Reviewing a minibinder against the ribosomal processing cysteine protease Prp

The starting design was an 87-residue minibinder that laid its single strand alongside a strand of the ribosomal processing cysteine protease Prp, with helices covering the neighboring surface. Every effect on binding described here, like every structure, was predicted by computation rather than measured.

Target sequence: MKRSRSPKPARSPLLVLFQRQARDIVAFEVRGHAGFAPAGSDLVCAAVSALVLASAEGLKRHCAAHAVVLDSGERYQLTLPEGGGSAAQAVLKTMLTGLRAVGRAYPGYMRIRQARLLPTGSRERPKKRRSRAV

Starting binder sequence: QLPRITRREFRRLVRLARTDPAAAIRELDELAEGTRTPEGVLEVDESLGIILDMADNALEGRSFPVPEDELEAALDSLAREGLLEDR

Modelled complex:
């Protein structure tokens, strides 16, 4: 009987990236695998897939949101090029809340990142304080 | 790649998100500025993203309560990812 002690589990957690414009979620992507169990029986991957797919359907069916989906099998990406209004944000923020709960239940199997695109050094440059540019 | 933070600064930003949420967002953006991607993206780990969401909800007049055990889990996550200084 032989056990391998030298190969340590090189685990690449599931990566979820949310992209924001101001305070709104305008895109997200999911990459990789959690590695909690073999494919087809991985509870973490299953939970994430359920949240993502339910949210994509909710955006389309219940928010009238134009969502562009790119799914290569290794990466799922959803973008709202025109935004989606408050109903779409509620769906997406609910998905984020669910993903956080999965991450807490299974520490180290998922990493969530939040990204914002801002001009260099800008913090509210287009809307100077006082809104005098009306 | 991602911004790093001390435990003391994390706790300060959590309090700031409750009392001056716009300032908390600005400080998190400033923290992330040092790791801005070539595409101009300011990116943070989810544990700092919790603070952004606290601040965003406060700006909308909504409560976003985060229990102490979730804040400690966030700090543990930062430490696990090598993003918590003074560990």
């Amino acid at each position: 009987m032989k056990r391998s002690r030298s190969p340590k589990p090189a685990r690449s957690p599931l990566l979820v990236l949310f992209q924001r414009q101001a305070r709104d979620i305008v895109a997200f992507e999911v990459r990789g695998h959690a590695g909690f169990a073999p494919a087809g029986s991985d509870l973490v991957c299953a939970a994430v897939s359920a949240l993502v797919l339910a949210s994509a359907e909710g955006l389309k069916r219940h928010c009238a949101a134009h969502a562009v989906v790119l799914d290569s099998g290794e990466r799922y990406q959803l973008t709202l090029p025109e935004g989606g209004g408050s109903a779409a944000q509620a769906v997406l923020k609910t998905m984020l809340t669910g993903l956080r709960a999965v991450g807490r239940a299974y520490p180290g199997y998922m990493r969530i990142r939040q990204a914002r695109l801002l001009p260099t050094g800008s913090r509210e440059r287009p809307k100077k304080r006082r809104s005098r540019a009306v | 790649q991602l911004p790093r933070i001390t435990r003391r600064e994390f706790r300060r930003l959590v309090r700031l998100a409750r009392t001056d949420p716009a300032a908390a967002i600005r400080e998190l953006d400033e923290l992330a500025e040092g790791t801005r991607t070539p595409e101009g993206v300011l990116e943070v780990d989810e544990s700092l993203g919790i603070i952004l969401d606290m601040a965003d909800n406060a700006l909308e007049g909504r409560s976003f309560p985060v229990p102490e055990d979730e804040l400690e889990a966030a700090l543990d996550s930062l430490a696990r990812e090598g993003l918590l200084e003074d560990r």

The binder's Leu42, Val44 and Glu46 made backbone hydrogen bonds with the target's Arg116, Gln114 and Ile112, respectively. Around this pairing, acidic binder side chains met a surface rich in arginine. The binder's third helix faced the target's Arg20, Arg23 and Arg100, and its fourth reached Arg104 and Arg111. Each variant made one change to the incumbent, the best design up to that point, and was compared with it.

The first variant, A22E, replaced an alanine in the binder's second helix that had no stable contact with the target. Predicted affinity was essentially unchanged, and the starting design remained the incumbent. The glutamate found no steady partner either, although the binder's Asp45 gained a salt bridge with the target's Arg113.

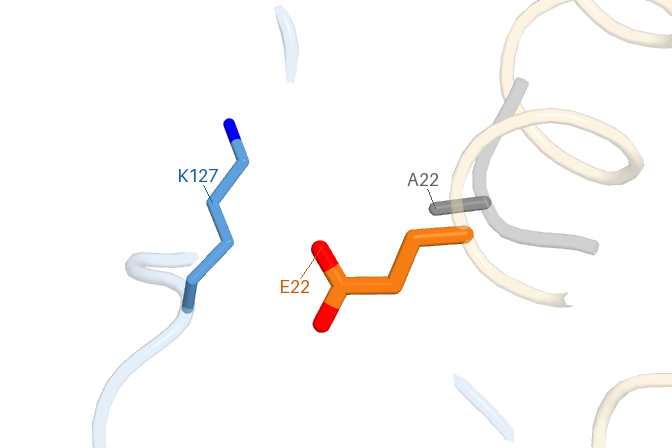
A22E is shown with the target's Lys127, with the old side chain in gray, the new one in orange and target residues in blue. The close-ups each come from a single predicted structure, whose polar contacts are dashed; the text counts only contacts that most of the models share.

E46R reversed a charge at the beginning of the binder's third helix, where Glu46 lay against the target's Arg100 and Ile112, forming a salt bridge with the former and a backbone hydrogen bond with the latter. The modelled interface deteriorated sharply, and the change was dropped. The variant could not be placed reliably on the target, so its contacts are unknown. A likely cause is that an attraction to Arg100 became a repulsion, right beside the strand pairing.

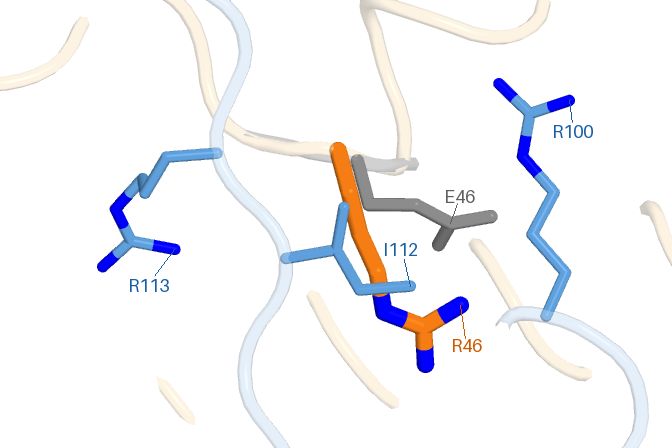
E46R is shown with the target's Arg100, Ile112 and Arg113.

V44F enlarged a residue in the binder's strand whose only contact was its backbone hydrogen bond with the target's Gln114. The modelled interaction got stronger, and this variant became the incumbent. Phe44 kept the bond and also rested against the target's Gln114 and Arg116, while the binder's Leu52 came into contact with the target's Arg20. The larger side chain may have filled space that valine left open, since long polar residues offer nonpolar stretches for a ring to lie on.

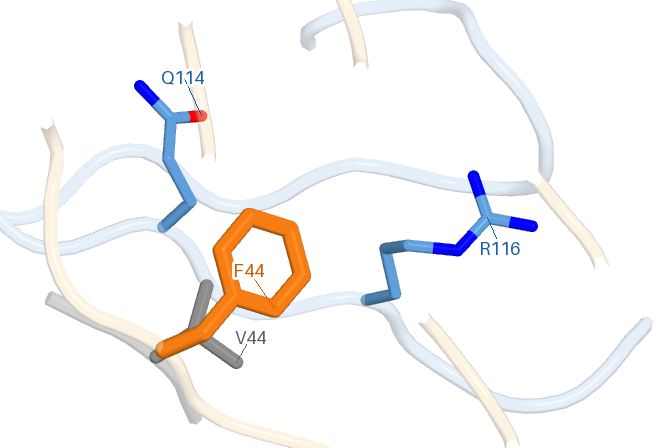
V44F is shown with the target's Gln114 and Arg116.

D45F put the same ring at the next position of the binder's strand, where Asp45 only grazed the target's Arg111 and Ile112. Predicted affinity fell steeply, and the aspartate stayed. No dependable binding arrangement emerged, and the old residue's faint contacts do not explain so large a loss. Neighbors in a strand generally point opposite ways, so the ring may have lacked room here, or the negative charge may have mattered among the nearby arginines.

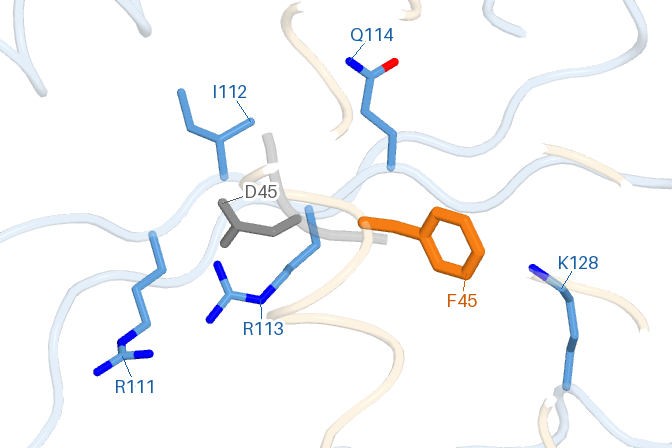
D45F is shown with the target's Arg111, Ile112, Arg113, Gln114 and Lys128.

L59A trimmed a leucine in the binder's third helix that leaned on the target's Arg23. The modelled interaction was about as strong as before, and the incumbent stood. Alanine no longer held any contact with the target, while the binder's Asp29 gained one with the target's Leu118. The leucine's contact appeared dispensable.

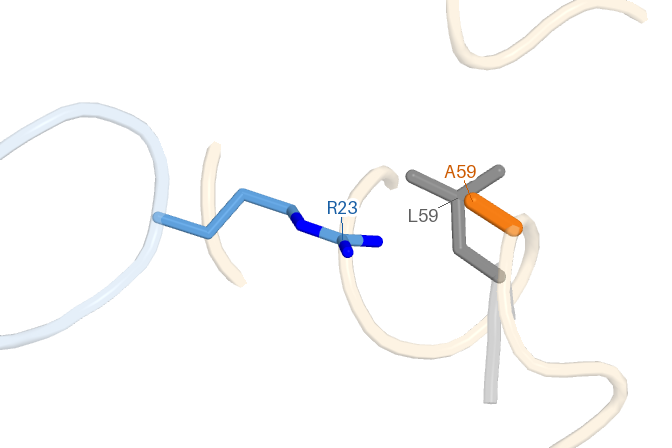
L59A is shown with the target's Arg23.

E60D shortened the adjacent binder residue, a glutamate that formed a salt bridge with the target's Arg23. The modelled interface improved, and the change was carried forward alongside Phe44. Asp60 made the same salt bridge, and the binder's Ala73 lost its contact with the target's Arg104. These contacts offer no clear reason for the gain.

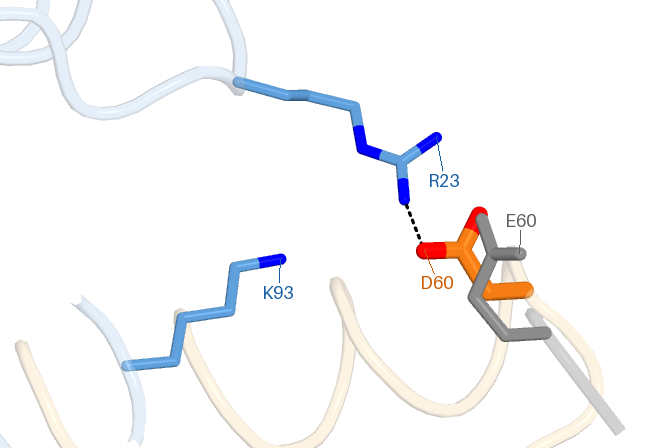
E60D is shown with the target's Arg23 and Lys93.

L2Y altered the binder's N-terminal loop, where Leu2 rested on the target's Arg113. The change was expected neither to help nor to hurt, and it was not kept. Tyrosine made no lasting contact, while the binder's Ala73 returned to the target's Arg104. The terminal contact probably contributed little.

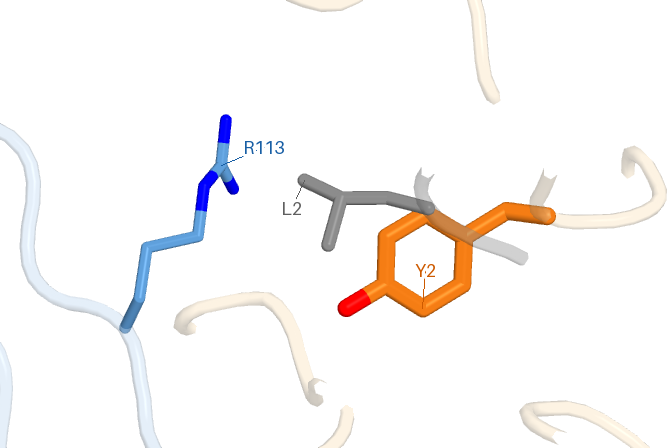
L2Y is shown with the target's Arg113.

E46D shortened the binder's Glu46. In the incumbent of the time, this residue touched the target's Ile112 and hydrogen-bonded to its backbone, but no longer had the salt bridge with Arg100. Predicted affinity rose, giving a new incumbent with Phe44, Asp46 and Asp60. The aspartate retained the Ile112 contacts, restored the salt bridge, and both touched and hydrogen-bonded to the target's Gln114. The binder's Phe44 also regained contact with Gln114, though the binder's Arg36 and Arg62 now lay near the target's positively charged Arg123 and Lys93, respectively. The shorter side chain seemingly placed its carboxylate where it could serve both Arg100 and Gln114. Together with the arginine result, this suggested a site suited to a compact negative group.

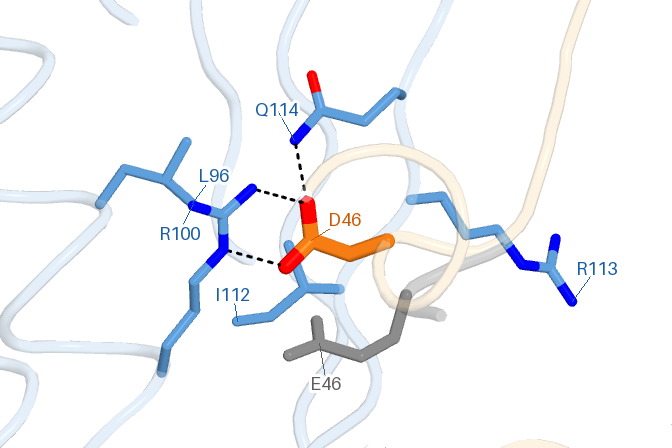
E46D is shown with the target's Leu96, Arg100, Ile112, Arg113 and Gln114.

D53V placed a nonpolar residue midway along the binder's third helix, where Asp53 formed salt bridges with the target's Arg20 and Arg100. The modelled interaction got weaker, so the aspartate was retained. Valine merely brushed Arg100, and the binder's Ile50 lost its contact with that arginine too. Removing a negative charge from between positive ones was the likely cost, although valine's poor fit to helices may have added to it.

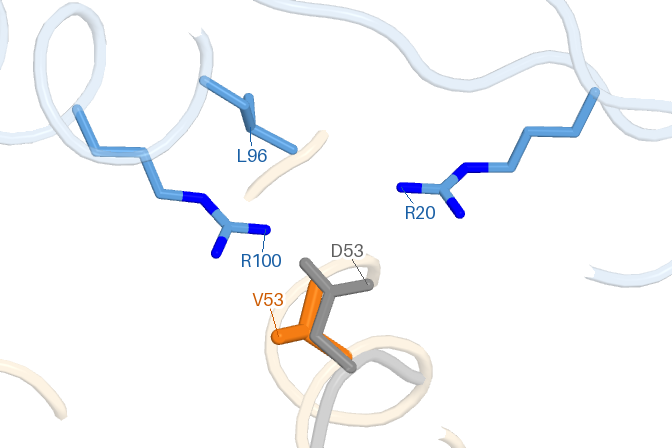
D53V is shown with the target's Arg20, Leu96 and Arg100.

I50K introduced a positive charge a turn earlier in that helix, where the binder's Ile50 lay against the target's Arg100. Predicted affinity held about level, and the incumbent was unchanged. Lysine still lay against the arginine despite their like charges, and the binder's Arg36 was no longer close to the target's Arg123. Lysine's flexible hydrocarbon chain may have stood in for isoleucine.

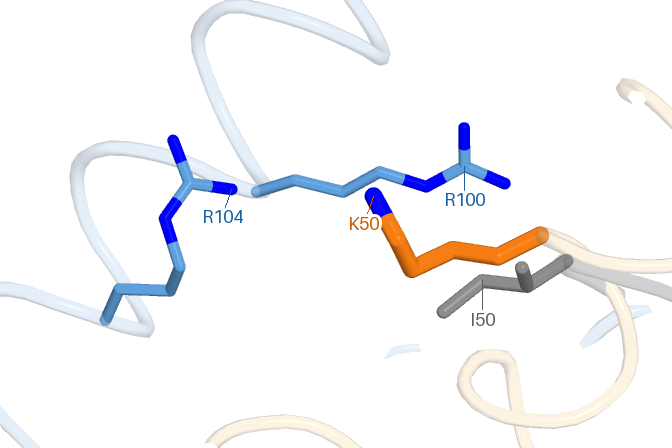
I50K is shown with the target's Arg100 and Arg104.

E70I removed a charge from the binder's fourth helix, where Glu70 touched the target's Arg104 and formed a salt bridge with it. The modelled interface neither improved nor deteriorated appreciably, and the change was set aside. Isoleucine kept the contact without the salt bridge. This ion pair seemed to matter less than those of the binder's Asp53, perhaps because nonpolar contact could replace it.

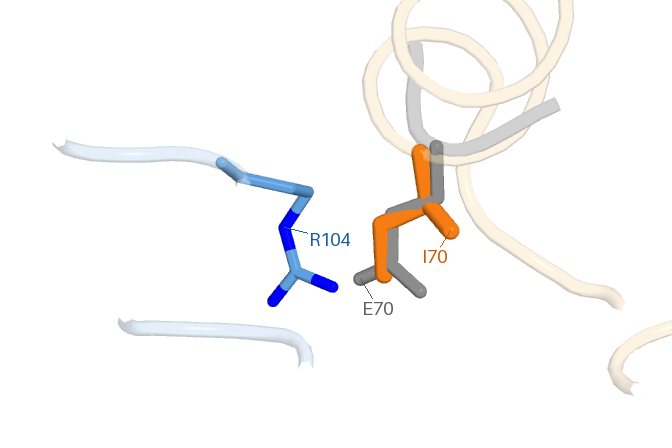
E70I is shown with the target's Arg104.

D60E restored the original glutamate in place of the binder's Asp60, which was paired with the target's Arg23. There was no appreciable shift in predicted affinity, and Asp60 stayed. Glutamate formed the same salt bridge. The earlier advantage of aspartate thus did not reappear once Asp46 was present, which casts doubt on any general preference for the shorter acid here.

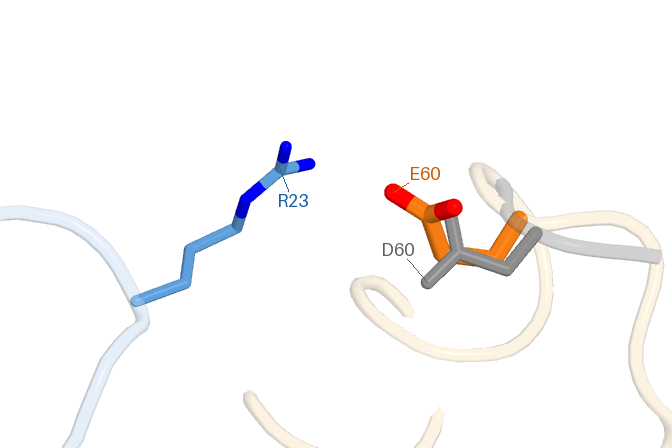
D60E is shown with the target's Arg23.

F44M exchanged the ring in the binder's strand for a flexible side chain. Phe44 had rested on the target's Gln114 and Arg116 and shared a backbone hydrogen bond with Gln114. The modelled interaction stayed at about the same strength, and phenylalanine was kept. Methionine preserved only the backbone bond, and the binder's Arg36 was again clear of the target's Arg123. The ring's particular contacts were therefore probably not the whole reason for its advantage over valine. Greater nonpolar bulk might be what counts, but the contacts do not establish that.

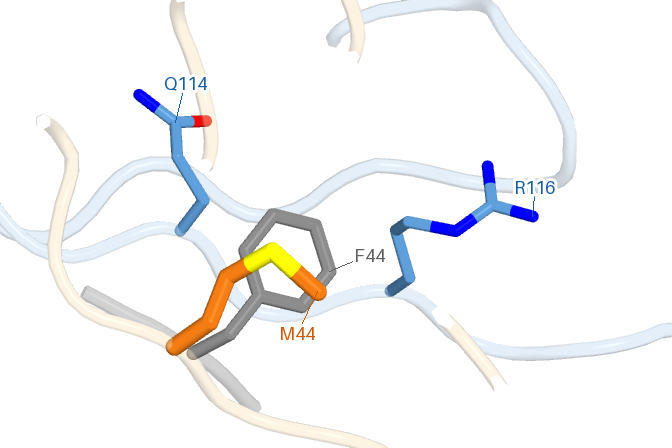
F44M is shown with the target's Gln114 and Arg116.

R36K changed a binder loop residue that sat near the like charge of the target's Arg123. It made no real difference to predicted affinity and was not adopted. Lysine had no persistent target contact. The binder's Glu43 gained contact with the target's Ala115 but lost its salt bridge with Arg113. Also lost were the backbone bond from the binder's Gly40 to the target's Leu118 and the contact of the binder's Val41 with the target's Leu117. Any relief from repulsion may have been offset by this loosening.

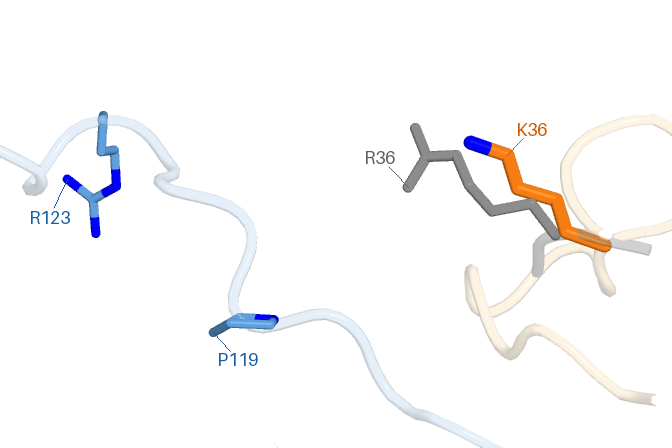
R36K is shown with the target's Pro119 and Arg123.

V41M lengthened a residue in the binder's strand that touched the target's Ala115 and Leu117. The modelled interface was comparable to the incumbent's, so valine remained. Methionine kept those contacts and extended to the target's Gln19 and Arg116, but the binder's Gly40 lost its backbone bond with the target's Leu118. The wider reach may have come at the expense of the strand pairing.

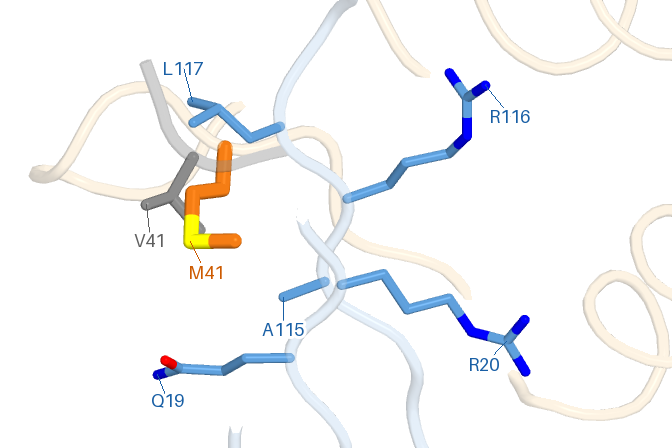
V41M is shown with the target's Gln19, Arg20, Ala115, Arg116 and Leu117.

E81Q neutralized a glutamate in the binder's fourth helix that lay against the target's Arg111 and formed a salt bridge with it. Predicted affinity scarcely moved, and the incumbent held. Glutamine stayed against the arginine and hydrogen-bonded to it, while the binder's Phe44 lost contact with the target's Arg116. The charge appeared unnecessary here.

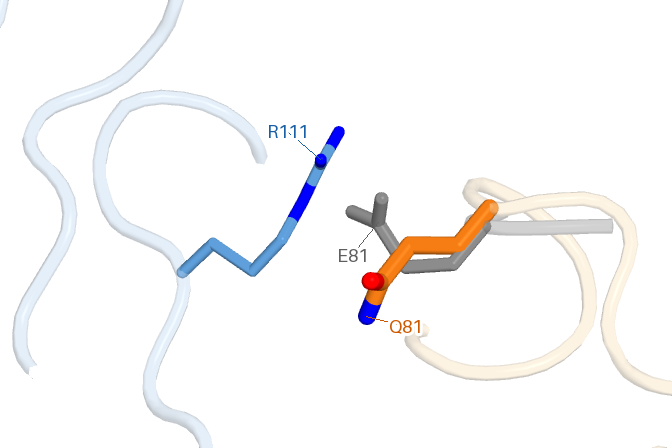
E81Q is shown with the target's Arg111.

E81S took both length and charge from that same binder glutamate, the partner of the target's Arg111. The modelled interaction was again much the same, and Glu81 was retained. Serine hardly reached the arginine. Since neither replacement had a clear cost, this pairing probably added little, as is common for salt bridges exposed to water.

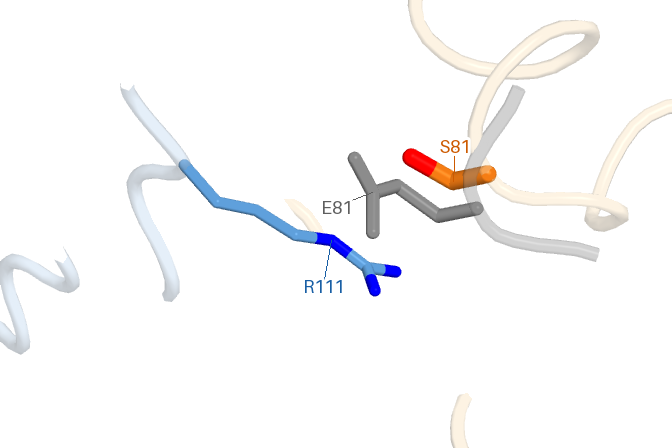
E81S is shown with the target's Arg111.

D56E lengthened an aspartate in the binder's third helix that met the target's Arg23 through direct contact, a salt bridge and a hydrogen bond involving backbone. The change was expected to have little effect and was not carried forward. Glutamate kept the contact and hydrogen bond but formed its salt bridges with the target's Arg20 and Arg116 instead, and the binder's Arg36 no longer neighbored the target's Arg123. The longer acid apparently traded partners without net benefit.

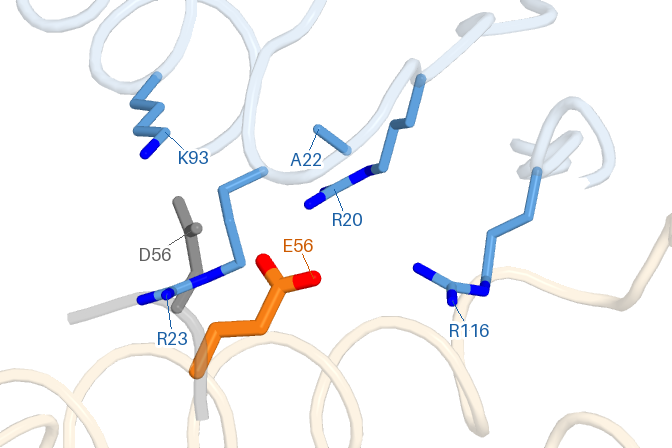
D56E is shown with the target's Arg20, Ala22, Arg23, Lys93 and Arg116.

The best design overall carried V44F, E46D and E60D. Its predicted affinity was far higher than that of the starting design, and its interface was modelled with confidence.

Final binder sequence: QLPRITRREFRRLVRLARTDPAAAIRELDELAEGTRTPEGVLEFDDSLGIILDMADNALDGRSFPVPEDELEAALDSLAREGLLEDR

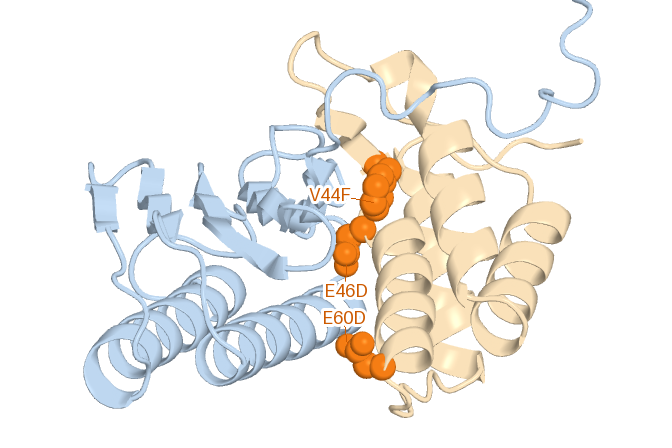
The whole final complex is shown with the target in pale blue, the binder in pale orange and the side chains that differ from the start as orange spheres.

For this target, the predictions favor a binder that pairs its backbone with the strand running from the target's Ile112 to Arg116 and places acids against the adjacent arginines. The clearest preferences were aspartate at binder position 46, reaching the target's Arg100 and Gln114, and the aspartate at 53, between the target's Arg20 and Arg100. Binder position 44 favored a large nonpolar side chain, with phenylalanine ahead of valine and methionine about equal to phenylalanine. Either acid served at binder positions 56 and 60 near the target's Arg23, with only uncertain support for aspartate at 60.

Binder positions 2, 22, 36, 41, 50, 59, 70 and 81 tolerated the individual changes tried, and extra contacts alone did not ensure a stronger modelled interaction. The predictions argue against arginine at binder position 46, against replacing Asp45 with a bulky aromatic residue, and against giving up the charge of Asp53 for a nonpolar side chain.